Substitutions in a nanobody directed at a Paenibacillus YraN family protein

Target, a YraN family protein from Paenibacillus (possibly a single domain): MTKSRKAAGTEGERLAQEHLALYGYEILDVNWRCKAGELDIVAKKDGTLIFVEVRARTASSMHAFGAPQESVDYRKRMKLRRLAEIYLLQTGRSGVPVRFDVIAVTLASIGGASDIRHIQNAL

Starting nanobody, numbered sequentially rather than by an antibody scheme: EVQLVESGGGVVQPGGSLRLSCVASRITSPIDIMAWYRQTPGNQRDWLATINYYGRTKYADSVKGRFTVSRDNAKNTVYLQMNSLRPEDTALYYCRDALGRYWGQGTLVTVSS

Folding the sequences together gives this model.
């Protein structure tokens, strides 16, 4: 894995968190881990718990591979739902309404984002 | 560990104004994103307004046009100017370091008719 991919992923997650915070989402956890995997961002808004998957690409990577993936395939959806259930149990939040979102970030070569797309109910 | 202290709460008549302050201490750099919330007994905290380091703001619909968030980065302070206050604005008001996930202890605002 190249340094630019790690940097893009980290910067994408930072930008996604800033986006969520600016739009009134209460960020509860970032990079939450359990034995089954990891959740990128867990946030709350209007009584709903939102699990956010972050997708990021650099501008140069976008030219080679296209825009960041905004959808999540079936296997990843099932894994995310399982992780969310574990989160709800471990935090005592069973029964709370849940939502799964994707934030797709296209990173600018000079820093920051050239595009942020927040796709609600992306699963 | 970041410490946030709200002040400026009090008792005011409907239609009045108050200015809340939130001072951040024990920080190594200015807090990027600060938010204001309020809470009434038995309810969850409601988001009101957010301001980033460069002064970009967002507001909940319930307070748009009546409340203004601002900041003074040199003083590590964020303000909430509350105008045209209504009895339903009575609440405990909190500031939050949104990215560091720290809360202040709150300041009480009472709007009584």
């Amino acid at each position: 894995m190249t340094k630019s991919r790690k940097a893009a992923g980290t910067e994408g997650e930072r930008l996604a968190q800033e986006h969520l915070a600016l739009y009134g989402y209460e960020i509860l956890d970032v990079n939450w881990r359990c034995k089954a995997g990891e959740l990128d961002i867990v946030a709350k808004k209007d009584g709903t718990l939102i699990f956010v998957e972050v997708r990021a690409r650099t501008a140069s990577s976008m030219h080679a591979f296209g825009a960041p993936q905004e959808s999540v395939d079936y296997r990843k959806r099932m894994k995310l739902r399982r992780l969310a259930e574990i989160y709800l149990l471990q935090t005592g939040r069973s029964g709370v309404p849940v939502r799964f979102d994707v934030i797709a970030v296209t990173l600018a070569s000079i820093g920051g984002a050239s595009d942020i797309r927040h796709i609600q109910n992306a699963l | 560990e970041v410490q946030l202290v709200e002040s400026g709460g009090g008792v005011v008549q409907p239609g009045g104004s108050l200015r809340l302050s939130c001072v951040a201490s024990r920080i190594t750099s200015p807090i990027d994103i600060m938010a204001w919330y309020r809470q009434t007994p038995g309810n969850q905290r409601d988001w009101l307004a957010t301001i980033n380091y460069y002064g970009r703001t967002k507001y909940a619909d319930s307070v748009k046009g009546r409340f203004t968030v601002s900041r003074d980065n040199a003083k590590n302070t964020v303000y909430l100017q509350m105008n045209s206050l209504r009895p339903e604005d009575t609440a405990l008001y909190y500031c939050r370091d949104a990215l560091g996930r720290y809360w202040g202890q709150g300041t009480l605002v009472t709007v009584s008719s």

All structures and binding effects described here were predicted by computation, not measured in the laboratory.

The first candidate carried L99I in CDR3, where leucine lay against Gln17 and Glu18 of a target helix. It was predicted to outbind the starting design and became the parent. Ile99 kept both contacts, while binder Arg96 lost its salt bridge to target Glu26. These changes did not explain the gain.

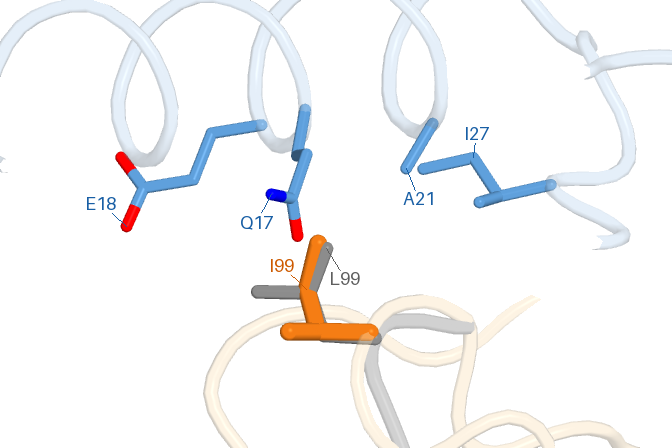
L99I beside target Gln17, Glu18, Ala21 and Ile27, with the old side chain gray, the new one orange and target residues blue. Here and below, any dashes link polar atoms that lie close in one sampled model; a bond that most other predictions lack is treated as absent in the text.

I33M/R56W/R101G altered all three CDRs. Ile33 had touched target Glu18 and Ala21, Arg56 had met target Leu22 and hydrogen-bonded to Tyr23, and Arg101 had rested on target Ile27 and Leu28. With these substitutions, predicted binding weakened sharply. No reliable complex emerged, and the loss could not be assigned to any one change.

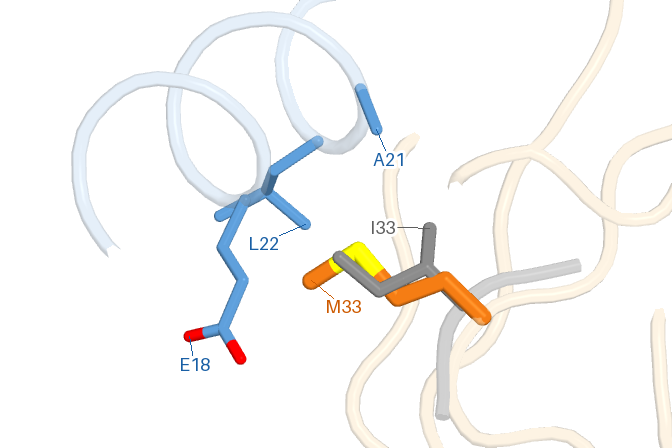
I33M with target Glu18, Ala21 and Leu22.

T50N/K58I/R96V replaced two CDR2 residues and one in CDR3. Thr50 had touched target Leu22, and Lys58 both Leu22 and Tyr23, while Thr50 and Arg96 hydrogen-bonded to the target backbone at Ala21 and Ile27, respectively. Modelling indicated a much weaker interface, with no dependable placement of the nanobody. Disturbing both backbone bonds may have contributed, although neither was tested separately.

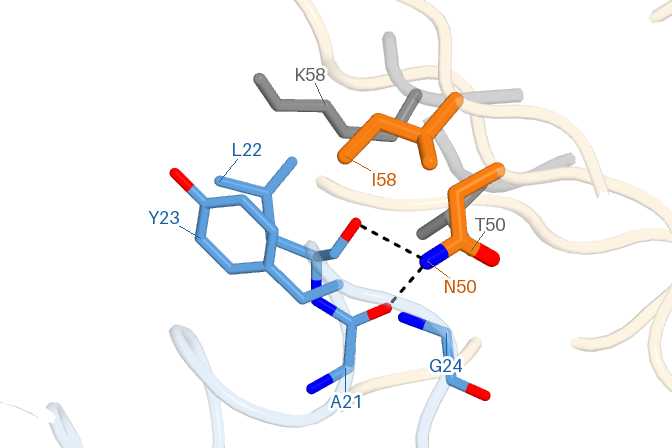
T50N and K58I with target Ala21, Leu22, Tyr23 and Gly24.

K58Y changed only the lysine lying against target Leu22 and Tyr23. This candidate was predicted to fall far short of the parent. Its binding mode was unresolved, suggesting that a rigid aromatic ring could not stand in for lysine's slender, flexible chain and charged tip.

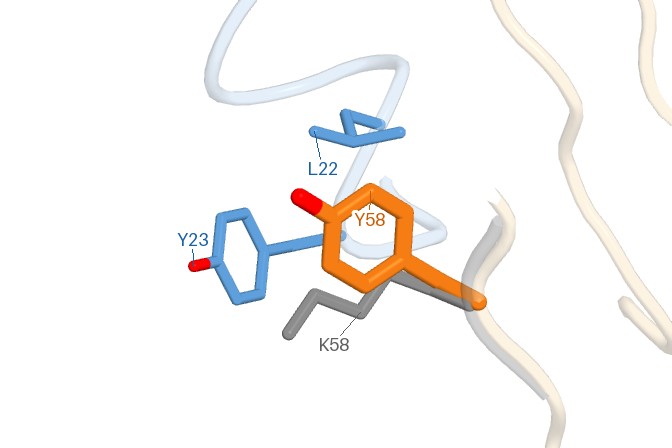
K58Y, laid onto the parent's pose, with target Leu22 and Tyr23.

K58R substituted the same lysine while retaining its positive charge. Binding was expected to weaken. Arg58 still reached target Leu22 and Tyr23, and the decline was smaller than with tyrosine. A long cationic chain thus seemed suitable here, with the bulkier guanidinium group perhaps fitting less well than lysine's amine.

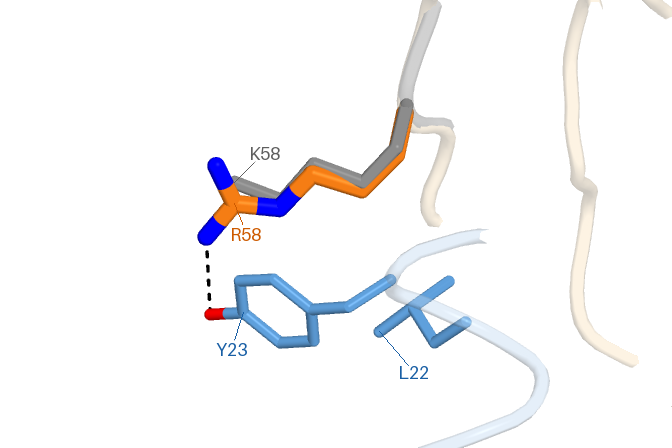
K58R with target Leu22 and Tyr23.

R56M replaced the CDR2 arginine that touched target Leu22 and hydrogen-bonded to Tyr23. The model indicated a severely weakened interface and could not settle on a bound arrangement. Methionine offers a long nonpolar chain without the charge or hydrogen-bond donors, so hydrophobic contact alone was probably insufficient.

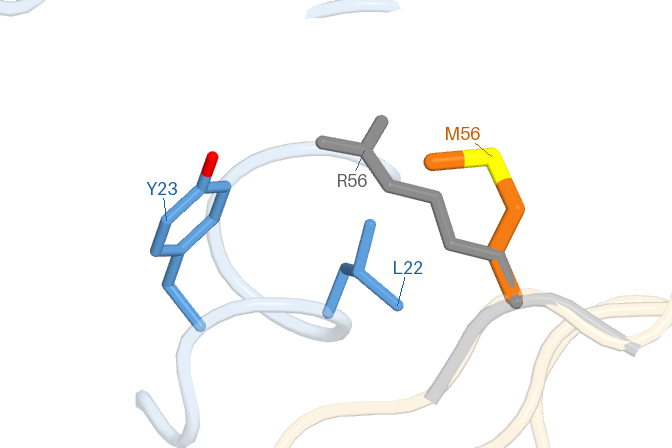
R56M with target Leu22 and Tyr23.

I33V removed one carbon from the CDR1 residue facing target Glu18 and Ala21. The candidate was predicted to bind better than the parent and replaced it. Val33 touched only Glu18, and binder Trp103 lost contact with target Glu26. However, binder Asp32 gained a salt bridge to target Arg14, binder Asn52 a hydrogen bond to target Glu18, and binder Thr50 side-chain contact with target Ala21. The smaller residue may have let its neighbors settle closer to the helix.

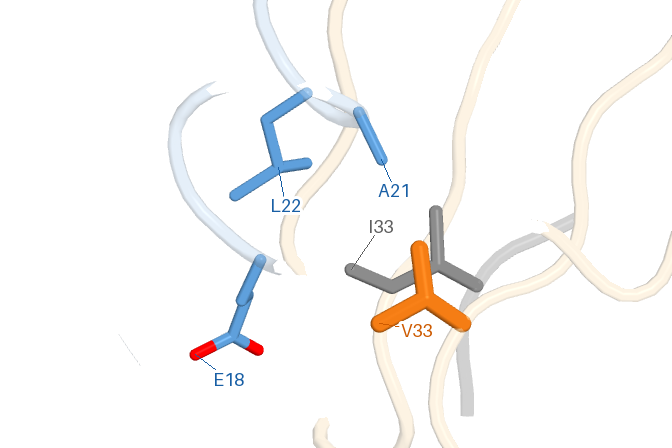
I33V with target Glu18, Ala21 and Leu22.

G100R added a side chain at a CDR3 position with no persistent target contact. Predicted binding weakened. Arg100 found no steady partner either. Binder Asp32 and Ile99 gained contact with target Glu18, and Val33 with Ala21, but the bond from binder Asn52 to Glu18 disappeared, as did the packing of binder Arg96 against target Glu26 and of Arg101 against Leu28. The effect was presumably indirect, through the shape of the loop.

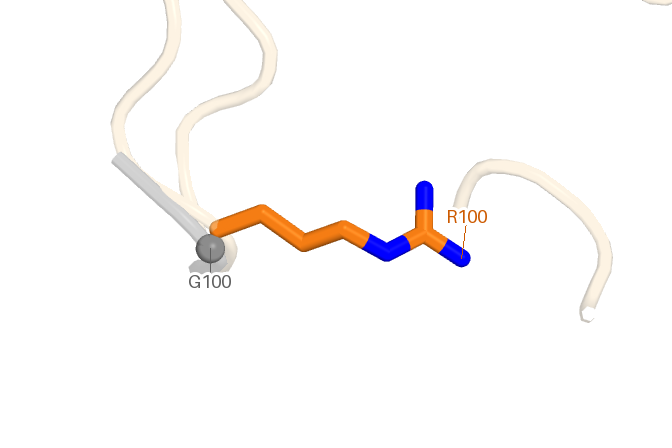
G100R, with no target residue near enough to be drawn.

T28K/T57I/G100R changed one position in each CDR, none in steady contact with the target. The modelled interface was about as strong as that of the parent, which was retained. The new side chains also made no lasting contacts. Binder Trp103 recovered target Glu26, while binder Arg56 lost target Leu22. T28K, T57I or both apparently offset the cost of G100R.

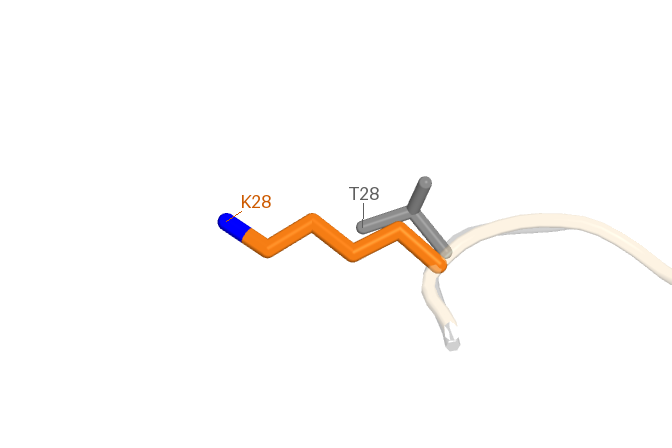
T28K, with no target residue within drawing range.

D32W/K58L/R101L exchanged three charged residues for hydrophobic ones. Asp32 had paired with target Arg14, although it also sat near the like-charged Glu18. Lys58 had touched target Leu22 and Tyr23, hydrogen-bonding to the latter, and Arg101 had lain along target Ile27 and Leu28, bonding to the Leu28 backbone. The candidate was predicted to underperform the parent by a wide margin, and no credible complex was obtained. None of the new side chains could reproduce those polar interactions, a plausible collective cause.

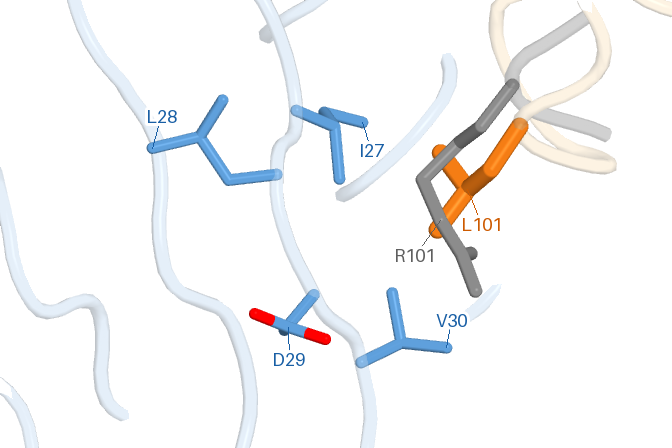
R101L with target Ile27, Leu28, Asp29 and Val30.

R101I changed only the arginine lying along the target strand at Ile27 and Leu28. Binding was expected to weaken greatly, and the nanobody's position became uncertain. Although both target residues are hydrophobic, a short branched side chain did not suffice. Arginine's reach and its hydrogen bond to the Leu28 backbone probably mattered, and target Asp29 nearby may favor a positive charge.

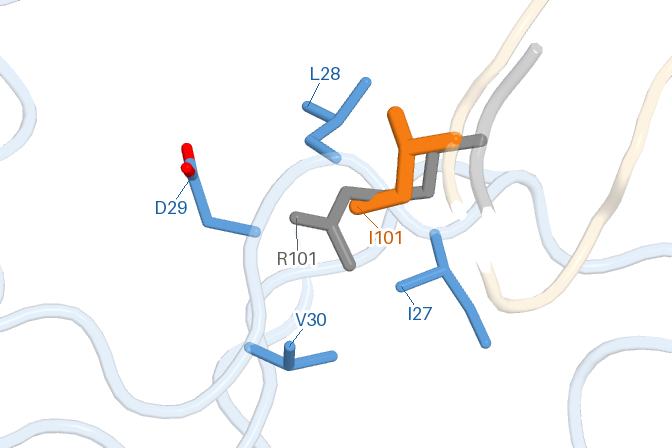
R101I with target Ile27, Leu28, Asp29 and Val30.

R56E reversed the charge of a residue that, in this parent, touched only target Leu22. Modelling pointed to a much weaker interface. Glu56 kept that contact, but binder Asp32 lost its salt bridge to target Arg14, and binder Thr50 no longer nestled against target Ala21. Binder Val33 shifted from target Glu18 to Ala21, while binder Ile99 and Trp103 picked up target Glu18 and Glu26, respectively. Together with R56M, this suggested a preference for positive charge, perhaps because the site is acidic overall.

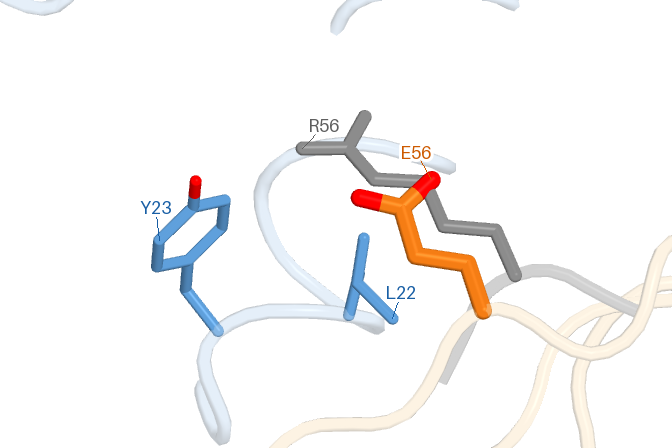
R56E with target Leu22 and Tyr23.

V33T/T50A/R96K replaced the valine against target Glu18 and two residues bonded to the target backbone. Thr50 had bonded to target Ala21 and touched it and Leu22, while Arg96 had bonded to target Ile27 and touched Glu26. The candidate was predicted to bind far less well than the parent and could not be placed with confidence. Alanine lacks threonine's hydroxyl and lysine has fewer donors than arginine, but the individual effects were not separable.

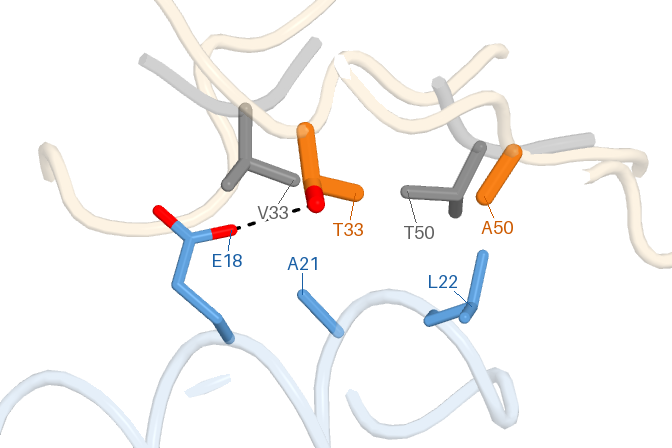
V33T and T50A with target Glu18, Ala21 and Leu22.

T50S/R96K/I99F altered the same two backbone-bonding residues, along with the isoleucine touching target Gln17. Predicted binding fell steeply. The nanobody adopted a different pose, in which Ser50 touched and hydrogen-bonded to target Gln90, Lys96 grazed target Leu89, and Phe99 met target Arg82 and Ile86. These contacts probably reflected loss of the original fit rather than a useful second site.

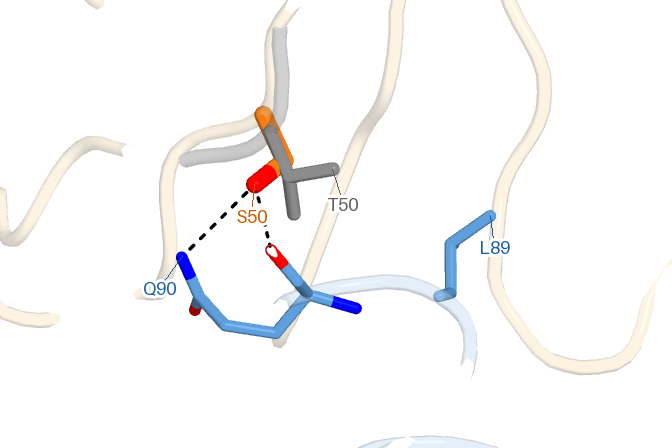
T50S with target Leu89 and Gln90, the parent laid onto the candidate's pose.

V33Q/R96K/A98W changed the valine at target Glu18, the arginine at target Glu26 and Ile27, and a CDR3 alanine that just brushed target Ala21 and Ile27. The model indicated a far weaker interface and gave no trustworthy pose. Larger side chains at positions 33 and 98 may have crowded the helix. R96K was common to three candidates with large predicted losses, but was never tested alone.

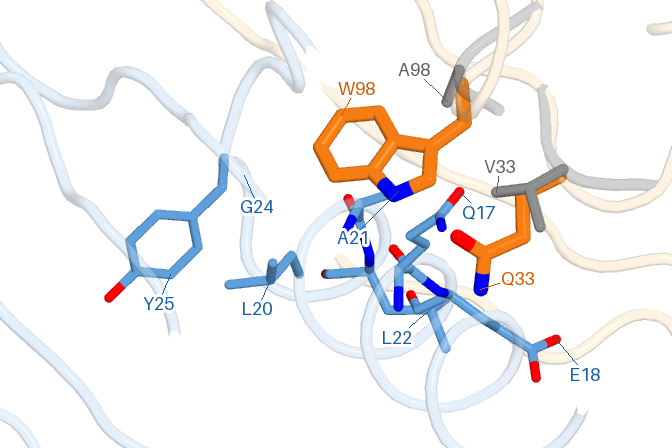
A98W and V33Q, laid onto the parent's pose, with target Gln17, Glu18, Leu20, Ala21, Leu22, Gly24 and Tyr25.

T57I/I99L/G100R restored the original leucine in place of the isoleucine touching target Gln17, and changed two positions without steady contacts. The candidate was predicted to outbind the parent and was carried forward. Leu99 kept the Gln17 contact, while Ile57 and Arg100 made no lasting ones. Binder Trp103 regained target Glu26, and binder Asn52 lost its bond to target Glu18. The contacts did not account for the gain. Since G100R alone had been unfavorable and isoleucine had earlier been preferred at position 99, the effects appeared to depend on the surrounding sequence.

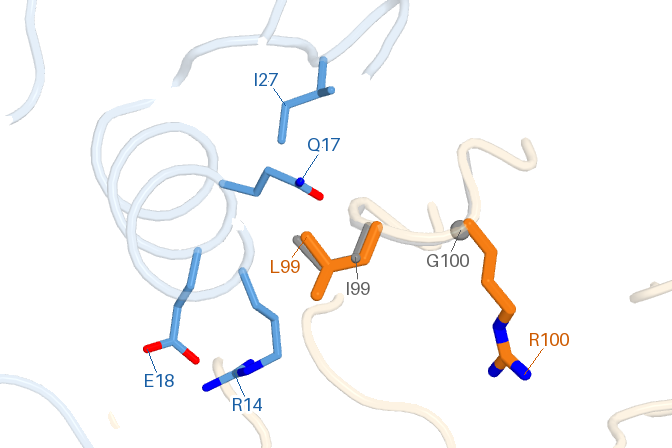
I99L and G100R with target Arg14, Gln17, Glu18 and Ile27.

N52Q lengthened a CDR2 side chain that now only skimmed target Glu18. Binding was expected to weaken, and the parent was kept. Gln52 lay against target Leu22 instead, and binder Leu99 gained contact with Glu18. The longer amide may have intruded where binder Thr50, Arg56 and Lys58 already surrounded Leu22.

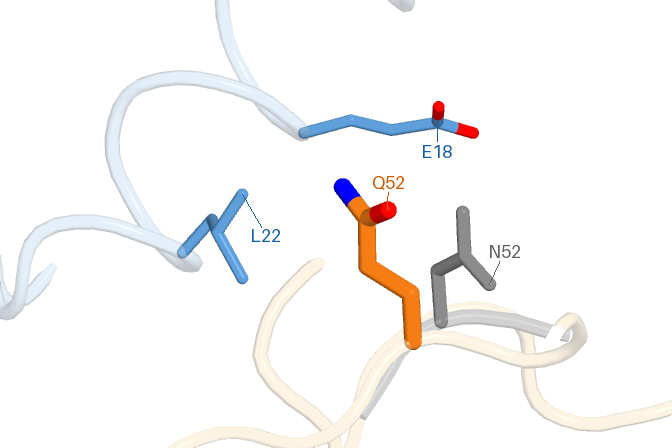
N52Q with target Glu18 and Leu22.

The best design overall was thus the T57I/I99L/G100R candidate, which differed from the starting nanobody by I33V/T57I/G100R. It was predicted to bind far better than the start, with a confidently modelled interface.

Final nanobody: EVQLVESGGGVVQPGGSLRLSCVASRITSPIDVMAWYRQTPGNQRDWLATINYYGRIKYADSVKGRFTVSRDNAKNTVYLQMNSLRPEDTALYYCRDALRRYWGQGTLVTVSS

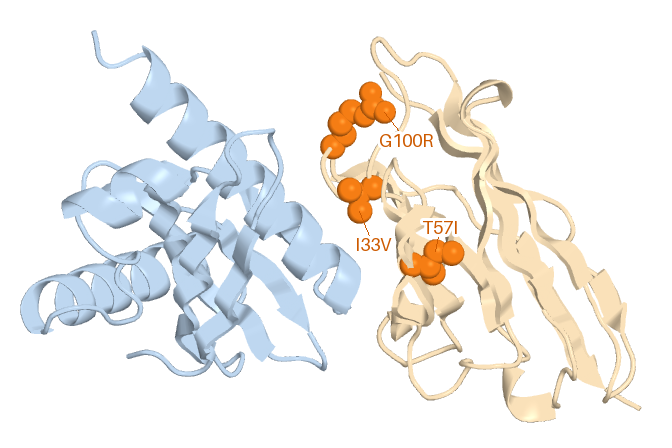
The final complex, with the target pale blue, the binder pale orange and the side chains that differ from the start as orange spheres.

The predictions favored a binder spanning the target helix from Arg14 to Tyr23 and the adjacent strand from Glu26 to Leu28. Single substitutions gave the clearest support to long, positively charged binder residues, namely Arg56 at target Leu22, Lys58 at Leu22 and Tyr23, and Arg101 at Ile27 and Leu28. They also favored a small branched Val33 against target Glu18, and asparagine over glutamine at binder position 52. Position 99 accepted leucine or isoleucine against target Gln17, depending on context.

The favored designs also kept the hydrogen bonds from binder Thr50 and Arg96 to the target backbone at Ala21 and Ile27, and the salt bridge from binder Asp32 to target Arg14, although these residues were only ever varied in combination. Framework Trp47 and Trp103, never substituted, covered target Tyr23 and Gly24, and Glu26, respectively. Above all, the predictions disfavored replacing the binder's basic contact residues with hydrophobic, aromatic or acidic ones, even where the target surface opposite them was nonpolar.